The site on this target, an LpdD-like chaperone-like domain-containing protein from Paenibacillus, poses a problem of mixed chemistry. Greasy side chains from a strand and the last helix lie among glutamates, a lysine and exposed backbone, so a binder has to cover the hydrocarbon without stranding the polar groups. Nothing here has been tested at the bench: the structures and all effects on binding are a model's predictions.

The target sequence is: MFEQTILPCAGHQIMFSMVSQGEDLCVTIAGGEKPHIGAVALAQVRPSLADPSQFSASVSVLTLLGHKEDEIAKHVAHKLAVATRGNVVVSCGVHIDDATVAQLIEIDQVIRSWCDTFIDKLSS

The starting binder, a nanobody numbered sequentially along its chain, is: QVQLQESGGGLVQAGGSLRLSCAASGNVRIFLEMGWYRQAPGKEREFVAAISVFGSTEYADSVKGRFTISRDNAKNTVYLQMNSLKPEDTAVYYCASGSTRYWGQGTQVTVSS

Folding the sequences together gives this model.
């Protein structure tokens, strides 16, 4: 499986790419003026410690340049691993030079909205 | 344990139709890709059709235009609608996950002339 989506964001574009590796998922989130690798998150799906009838994930994060990419990469990896009940790796690098607060908020919102839209499709 | 179970096979006249179902049971994951394979007596198992979780489809040339794969993600179930059946379609039909790690036990389809 290979799927790609390009969304407008903050006067630029974000490209979301997904590739299956057997039953696991590889995701790249790249865009802005200088697409790159800012953070990589690996989520390993497991039963929830608080409620073993539910799923959770253990997430490891490698950070290269930005703390915001850390948090959003971790968020997406965790949510997708729980929703697909499989392991997920996310590489995220969205950069705009001298980004405004509004642009940073929009980047965060577009990525989270894309993630929620994907998860909703798993149920349809 | 994940288990895949096919149903809907049977005997049908040439030109007829059948609908196969493949339901996942147990503590199941959502499969990103699901597919159908078939094996006729004395032949190797061959690809028939596949579908991604997003609805993207792929078909073997021998079934294009006659077979339609679909899925219901909420039920974690995949379907194969087989129309204009031919004696050459006679086989055991297997459902499989995208990596072919998980297989059903198969359902027999027999097309009489």
């Amino acid at each position: 499986m290979f799927e790609q989506t390009i969304l407008p964001c903050a006067g630029h574009q974000i490209m979301f790419s997904m590739v299956s590796q057997g039953e696991d998922l590889c995701v790249t989130i790249a865009g802005g003026e200088k697409p790159h690798i800012g953070a990589v998150a690996l989520a390993q799906v497991r039963p929830s410690l608080a409620d073993p009838s539910q799923f959770s994930a253990s997430v490891s994060v490698l950070t290269l340049l930005g703390h915001k990419e850390d948090e959003i990469a971790k968020h997406v990896a965790h949510k997708l691993a729980v929703a697909t009940r499989g392991n997920v790796v996310v590489s995220c690098g969205v950069h705009i030079d001298d980004a405004t607060v509004a642009q940073l908020i929009e980047i965060d919102q577009v990525i989270r909205s894309w993630c929620d839209t994907f998860i909703d499709k798993l149920s349809s | 344990q994940v288990q895949l179970q096919e149903s809907g096979g049977g005997l049908v006249q040439a030109g007829g139709s059948l609908r196969l179902s493949c339901a996942a049971s147990g503590n199941v994951r959502i499969f990103l890709e699901m597919g159908w394979y078939r094996q006729a007596p004395g032949k190797e198992r061959e690809f028939v059709a596949a579908i991604s979780v997003f609805g993207s489809t792929e078909y073997a040339d021998s079934v294009k235009g006659r077979f339609t794969i679909s899925r219901d993600n909420a039920k974690n179930t995949v379907y194969l609608q087989m129309n204009s059946l031919k004696p050459e379609d006679t086989a055991v039909y297997y459902c499989a996950s995208g990596s072919t790690r998980y297989w059903g036990q198969g359902t027999q389809v027999t097309v009489s002339s």

At the outset, the nanobody's CDR1 reaches across target Met1, Glu23, Leu25 and Leu122. CDR2 covers the patch around target Phe118, CDR3 meets the loop bearing target Glu23, and framework Asn73 hydrogen-bonds to the backbone at the target's C-terminus.

The first mutant is E33N, in CDR1, where the glutamate lies against target Met1 and hydrogen-bonds to its backbone. It comes out behind the starting design in the prediction. The model cannot place it reliably, but a shorter, neutral side chain may be a poor substitute for a carboxylate near the target's amino terminus.

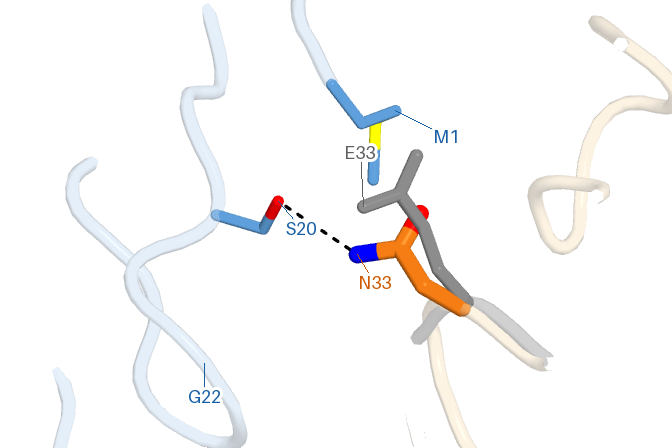
E33N beside target Met1, Ser20 and Gly22, with the old side chain gray, the new one orange and target residues blue. Dashes in these pictures mark polar contacts in a single prediction; the discussion ignores those that don't recur across predictions.

Next is I30L/F54E. In CDR1, Ile30 rests against target Leu122, while Phe54 in CDR2 spreads over target Met1, Glu3, Met18, Phe118 and Lys121. The pair is inferior by the score, with no dependable pose. A carboxylate among hydrophobic residues and beside target Glu3 is the natural suspect, although the two swaps cannot be separated.

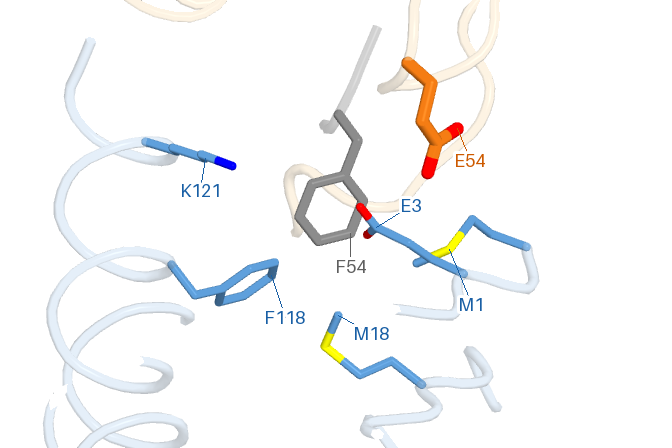
F54E among target Met1, Glu3, Met18, Phe118 and Lys121.

F54L takes the same ring off that patch and substitutes a branched aliphatic group. This mutant is more likely to bind, by the model, and becomes the best design so far. Leu54 keeps target Glu3, Phe118 and Lys121 while giving up Met1 and Met18. Since fewer contacts serve better, I infer that a compact hydrophobic group fits more comfortably than the ring.

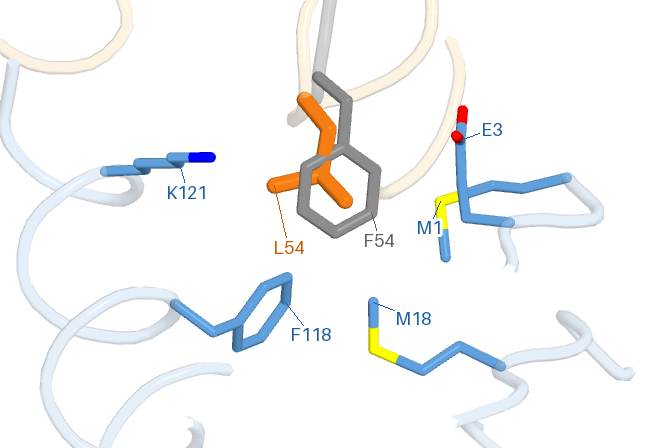
F54L with target Met1, Glu3, Met18, Phe118 and Lys121.

On that background, E33H replaces the glutamate that still hydrogen-bonds to the backbone of target Met1. The prediction puts it far behind. No trustworthy pose emerges; as with asparagine, the missing negative charge may be the trouble.

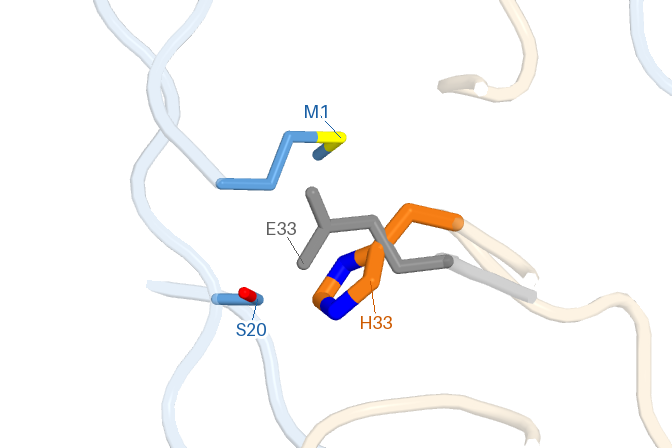
E33H near target Met1 and Ser20.

E33H/S99Y combines that swap with one in CDR3, where Ser99 sits against target Gly22 and hydrogen-bonds to target Glu23. By the score it is inferior to the best design so far, and its placement is uncertain. Histidine alone already carries a heavy penalty, so we cannot blame the tyrosine.

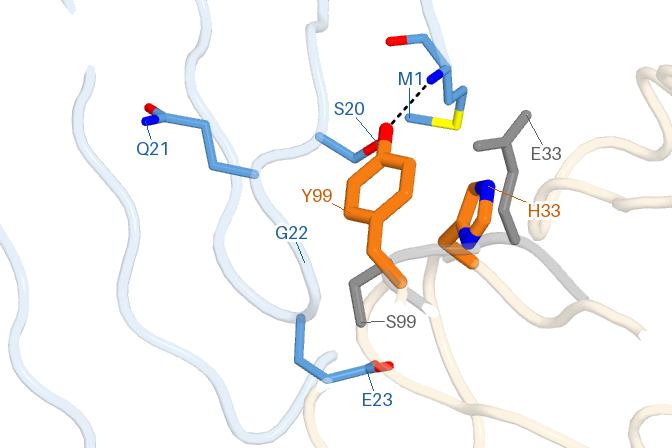
E33H/S99Y with target Met1, Ser20, Gln21, Gly22 and Glu23.

R29Q/L32F alters CDR1 at Arg29, which leans on target Glu23, and at Leu32, which touches target Met1, Ser20 and Leu25. The model finds this mutant less likely to bind. It removes a positive charge near an acid and adds bulk nearby, but without a credible pose I cannot say whether either matters.

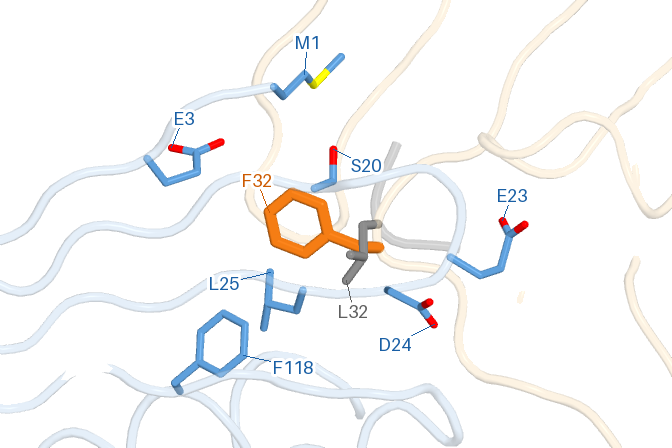
L32F amid target Met1, Glu3, Ser20, Glu23, Asp24, Leu25 and Phe118.

In R29N/L54S, the arginine beside target Glu23 becomes asparagine, and the leucine against target Glu3, Phe118 and Lys121 becomes serine. This one falls behind in the prediction, again without a settled pose. Serine would leave the hydrophobic patch largely uncovered, a plausible cost, though the asparagine may contribute too.

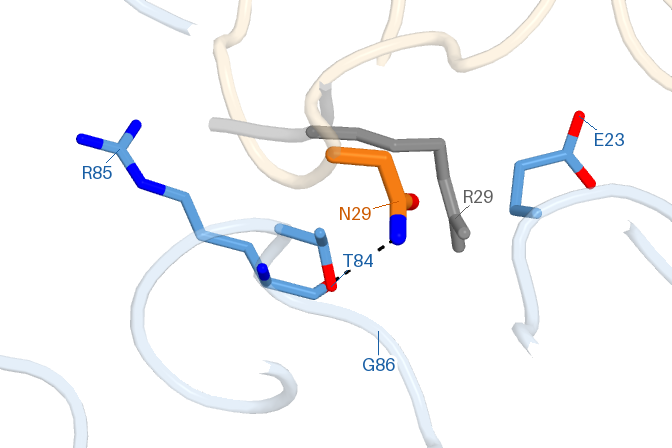
R29N near target Glu23, Thr84, Arg85 and Gly86.

R29Q/F31I changes two CDR1 residues that both contact target Glu23. It is superior by the score, and both swaps are carried forward. Gln29 still touches that glutamate, now hydrogen-bonds to its backbone, and reaches target Arg85 and Gly86, while Ile31 only grazes Glu23. A neutral amide may suit a spot between opposite charges, or losing the ring may let the loop settle; the credit belongs to the pair.

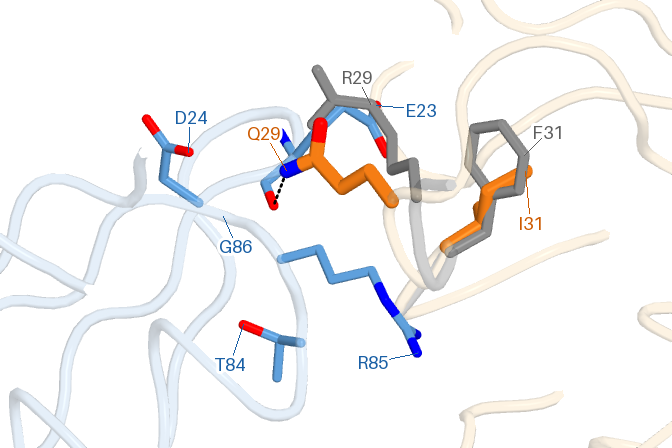
R29Q/F31I with target Glu23, Asp24, Thr84, Arg85 and Gly86.

Then comes I30W/L32K. Ile30 now lies against target Thr84, joined by a backbone-to-backbone hydrogen bond, and Leu32 still covers target Met1, Ser20 and Leu25. The mutant is much less likely to bind, by the model, which finds no firm placement for it. Tryptophan could crowd the loop, and lysine would bring charge into a largely nonpolar contact.

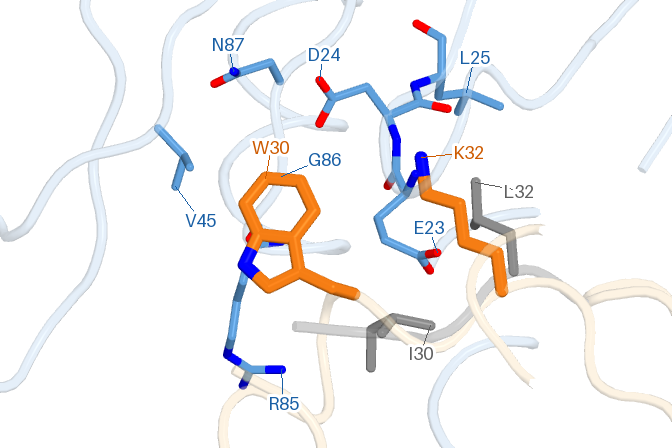
I30W/L32K overlaid on the earlier design's pose, with target Glu23, Asp24, Leu25, Val45, Arg85, Gly86 and Asn87.

L32R/S99L replaces that same leucine, along with the serine that touches target Gly22 and hydrogen-bonds to target Glu23. By the score it is greatly inferior, and the pose is unresolved. Charge beside target Leu25 may again be costly, but leucine also cannot make the serine's hydrogen bond.

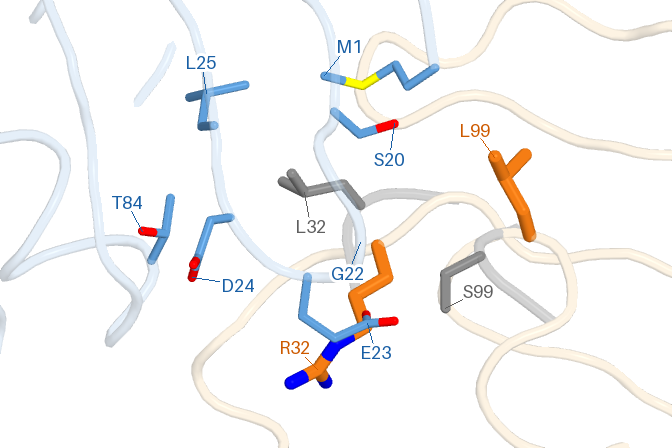
L32R/S99L overlaid on the earlier design's pose, with target Met1, Ser20, Gly22, Glu23, Asp24, Leu25 and Thr84.

I31N swaps a CDR1 residue that has only a glancing contact with target Glu23. It lands far behind in the prediction, with no reliable pose. So faint a contact does not explain the loss; perhaps a hydrophobic residue here holds the loop in shape.

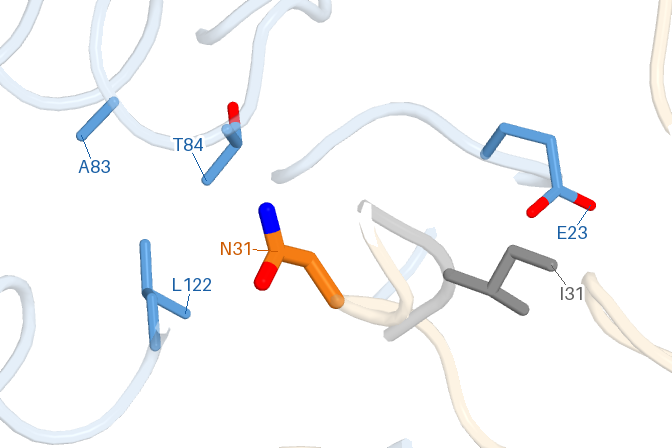
I31N overlaid on the earlier design's pose, with target Glu23, Ala83, Thr84 and Leu122.

S99P changes only the serine that meets target Gly22 and Glu23. The model rates it less likely to bind. Pro99 makes no lasting contact, binder Leu32 loses target Met1, and binder Tyr102 loses target Glu23. Proline has no hydrogen to donate and restricts the backbone, which probably loosens the grip on this target loop.

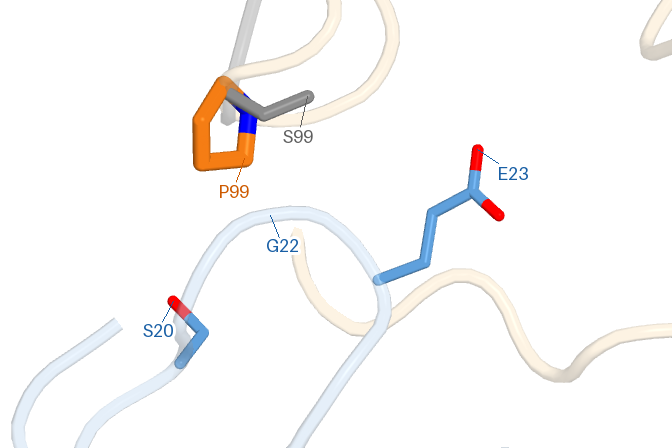
S99P beside target Ser20, Gly22 and Glu23.

L32F/T100L pairs a swap at the leucine over target Met1, Ser20 and Leu25 with one at a CDR3 threonine that has no consistent target contact. It comes out ahead in the prediction and is the new best design so far. Phe32 keeps the leucine's partners and adds target Glu23 and Thr84, while Leu100 stays off the target. Binder Arg101 gains a salt bridge to target Glu23, binder Ile30 regains target Leu122, and binder Gln29 loses target Gly86. The ring plausibly fills the space better, but it fared poorly in R29Q/L32F, so any benefit seems to depend on Ile31, Leu100 or both.

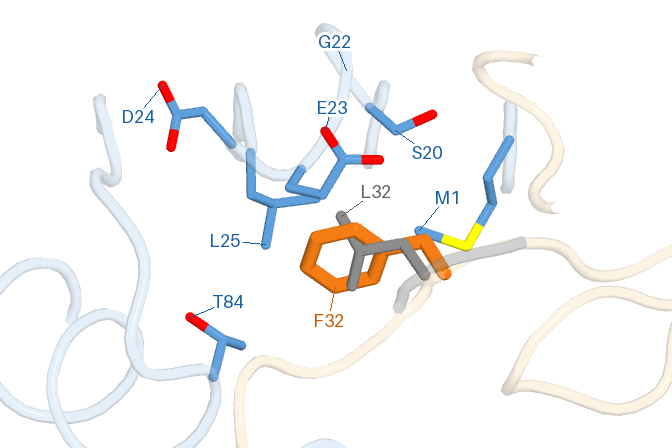
L32F with target Met1, Ser20, Gly22, Glu23, Asp24, Leu25 and Thr84.

E58R reverses the charge of a CDR2 residue that makes no regular contact with the target. The score finds it superior, and the swap is kept. Arg58 also stays clear of the target, so contacts do not account for the gain. Long-range attraction to the site's acidic residues is one possibility.

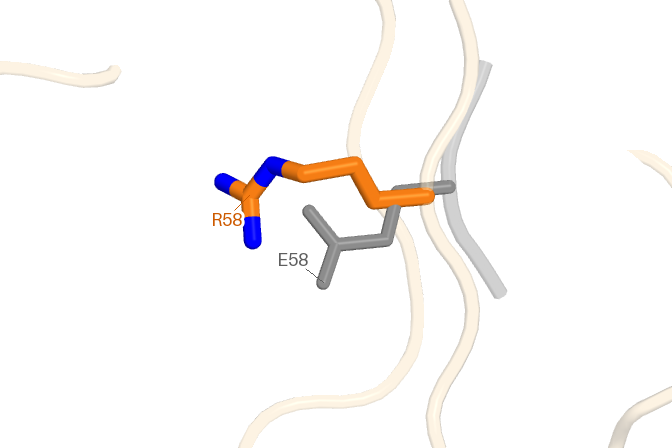
E58R, with no target residue close enough to be drawn.

E33R makes the same reversal at the CDR1 glutamate, which by now just brushes target Met1. This mutant is far less likely to bind, by the model, and cannot be placed with confidence. Asparagine, histidine and arginine have all lost ground here, suggesting that the acid matters electrostatically or structurally even when its direct contact is slight.

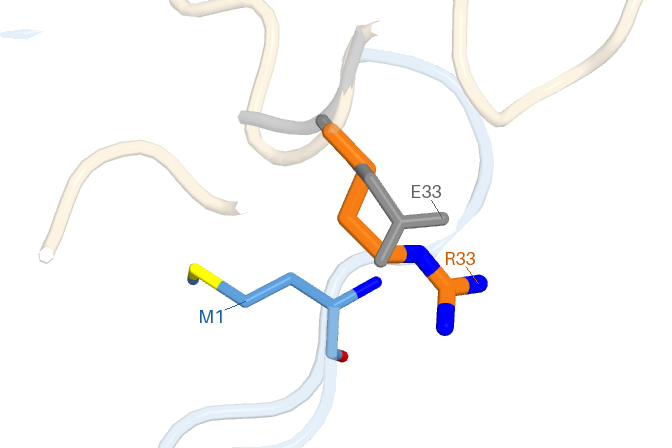
E33R overlaid on the earlier design's pose, near target Met1.

F32L/S97G removes the ring that spans target Met1, Ser20, Glu23, Leu25 and Thr84, together with a CDR3 serine in marginal contact with target Glu23. The prediction places it behind the best design so far. Leu32 misses Glu23 and Thr84, Gly97 holds no contact, and binder Ser99 trades its hold on target Gly22 and Glu23 for a hydrogen bond to the Gly22 backbone. New backbone hydrogen bonds, from binder Val28 to target Arg85 and binder Asn73 to target Ser124, do not compensate. Either a smaller footprint or a floppier CDR3 could be responsible.

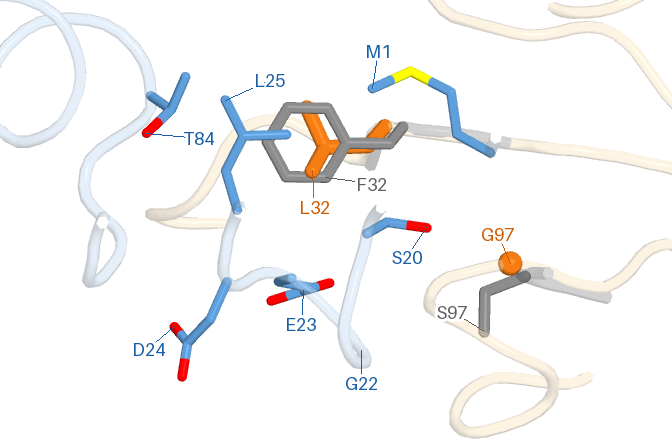
F32L/S97G with target Met1, Ser20, Gly22, Glu23, Asp24, Leu25 and Thr84.

Q29R restores the original arginine in place of a glutamine that hydrogen-bonds to the backbone of target Glu23 and touches target Glu23, Arg85 and Gly86. It is about level by the score, so glutamine stays. Arg29 contacts only Glu23, while binder Val28 gains a backbone hydrogen bond to target Arg85, perhaps offsetting the loss. This hints that the earlier gain from R29Q/F31I owes more to the isoleucine, although the background has changed.

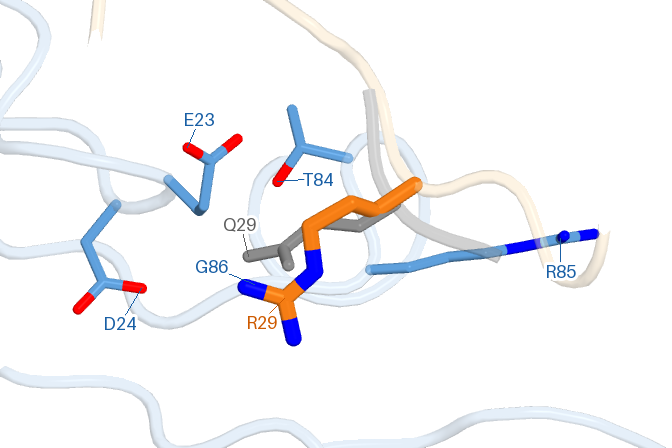
Q29R near target Glu23, Asp24, Thr84, Arg85 and Gly86.

The best design overall carries R29Q/F31I/L32F/F54L/E58R/T100L. It comes out far ahead of the start in the prediction, with a modelled interface of moderate confidence.

Its sequence is: QVQLQESGGGLVQAGGSLRLSCAASGNVQIIFEMGWYRQAPGKEREFVAAISVLGSTRYADSVKGRFTISRDNAKNTVYLQMNSLKPEDTAVYYCASGSLRYWGQGTQVTVSS

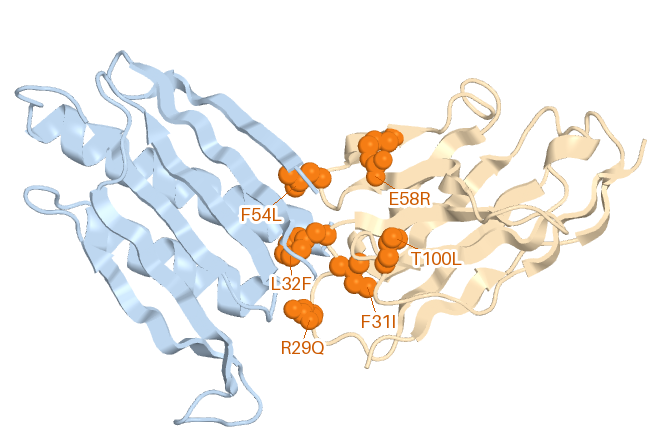
The final complex, with the target pale blue, the binder pale orange and side chains that differ from the start as orange spheres.

For this target, the predictions favor hydrophobic cover framed by hydrogen bonds. Binder position 54 does best with leucine, which in the final model meets target Glu3, Met18, Phe118 and Lys121. Position 32 suits a nonpolar group over target Met1 and Leu25, with phenylalanine favored in the company of Ile31 and Leu100, while binder Ile30 and Val53 cover target Leu122. Around these, binder Ser99, Arg101 and Tyr102 engage target Glu23, binder Ser52 and Ser56 hydrogen-bond to target Glu3, and binder Asn73 holds the C-terminal backbone, though most of these polar residues were never varied.

The predictions also favor glutamate at binder position 33, a hydrophobic residue at 31 and arginine at 58, despite little or no direct contact, and they accept glutamine or arginine at 29. They argue against replacing Glu33, or putting asparagine at 31 or proline at 99. On the weaker evidence of paired swaps, they also discourage positive charge at 32, polar or acidic groups at 54, and a bulky ring at 30.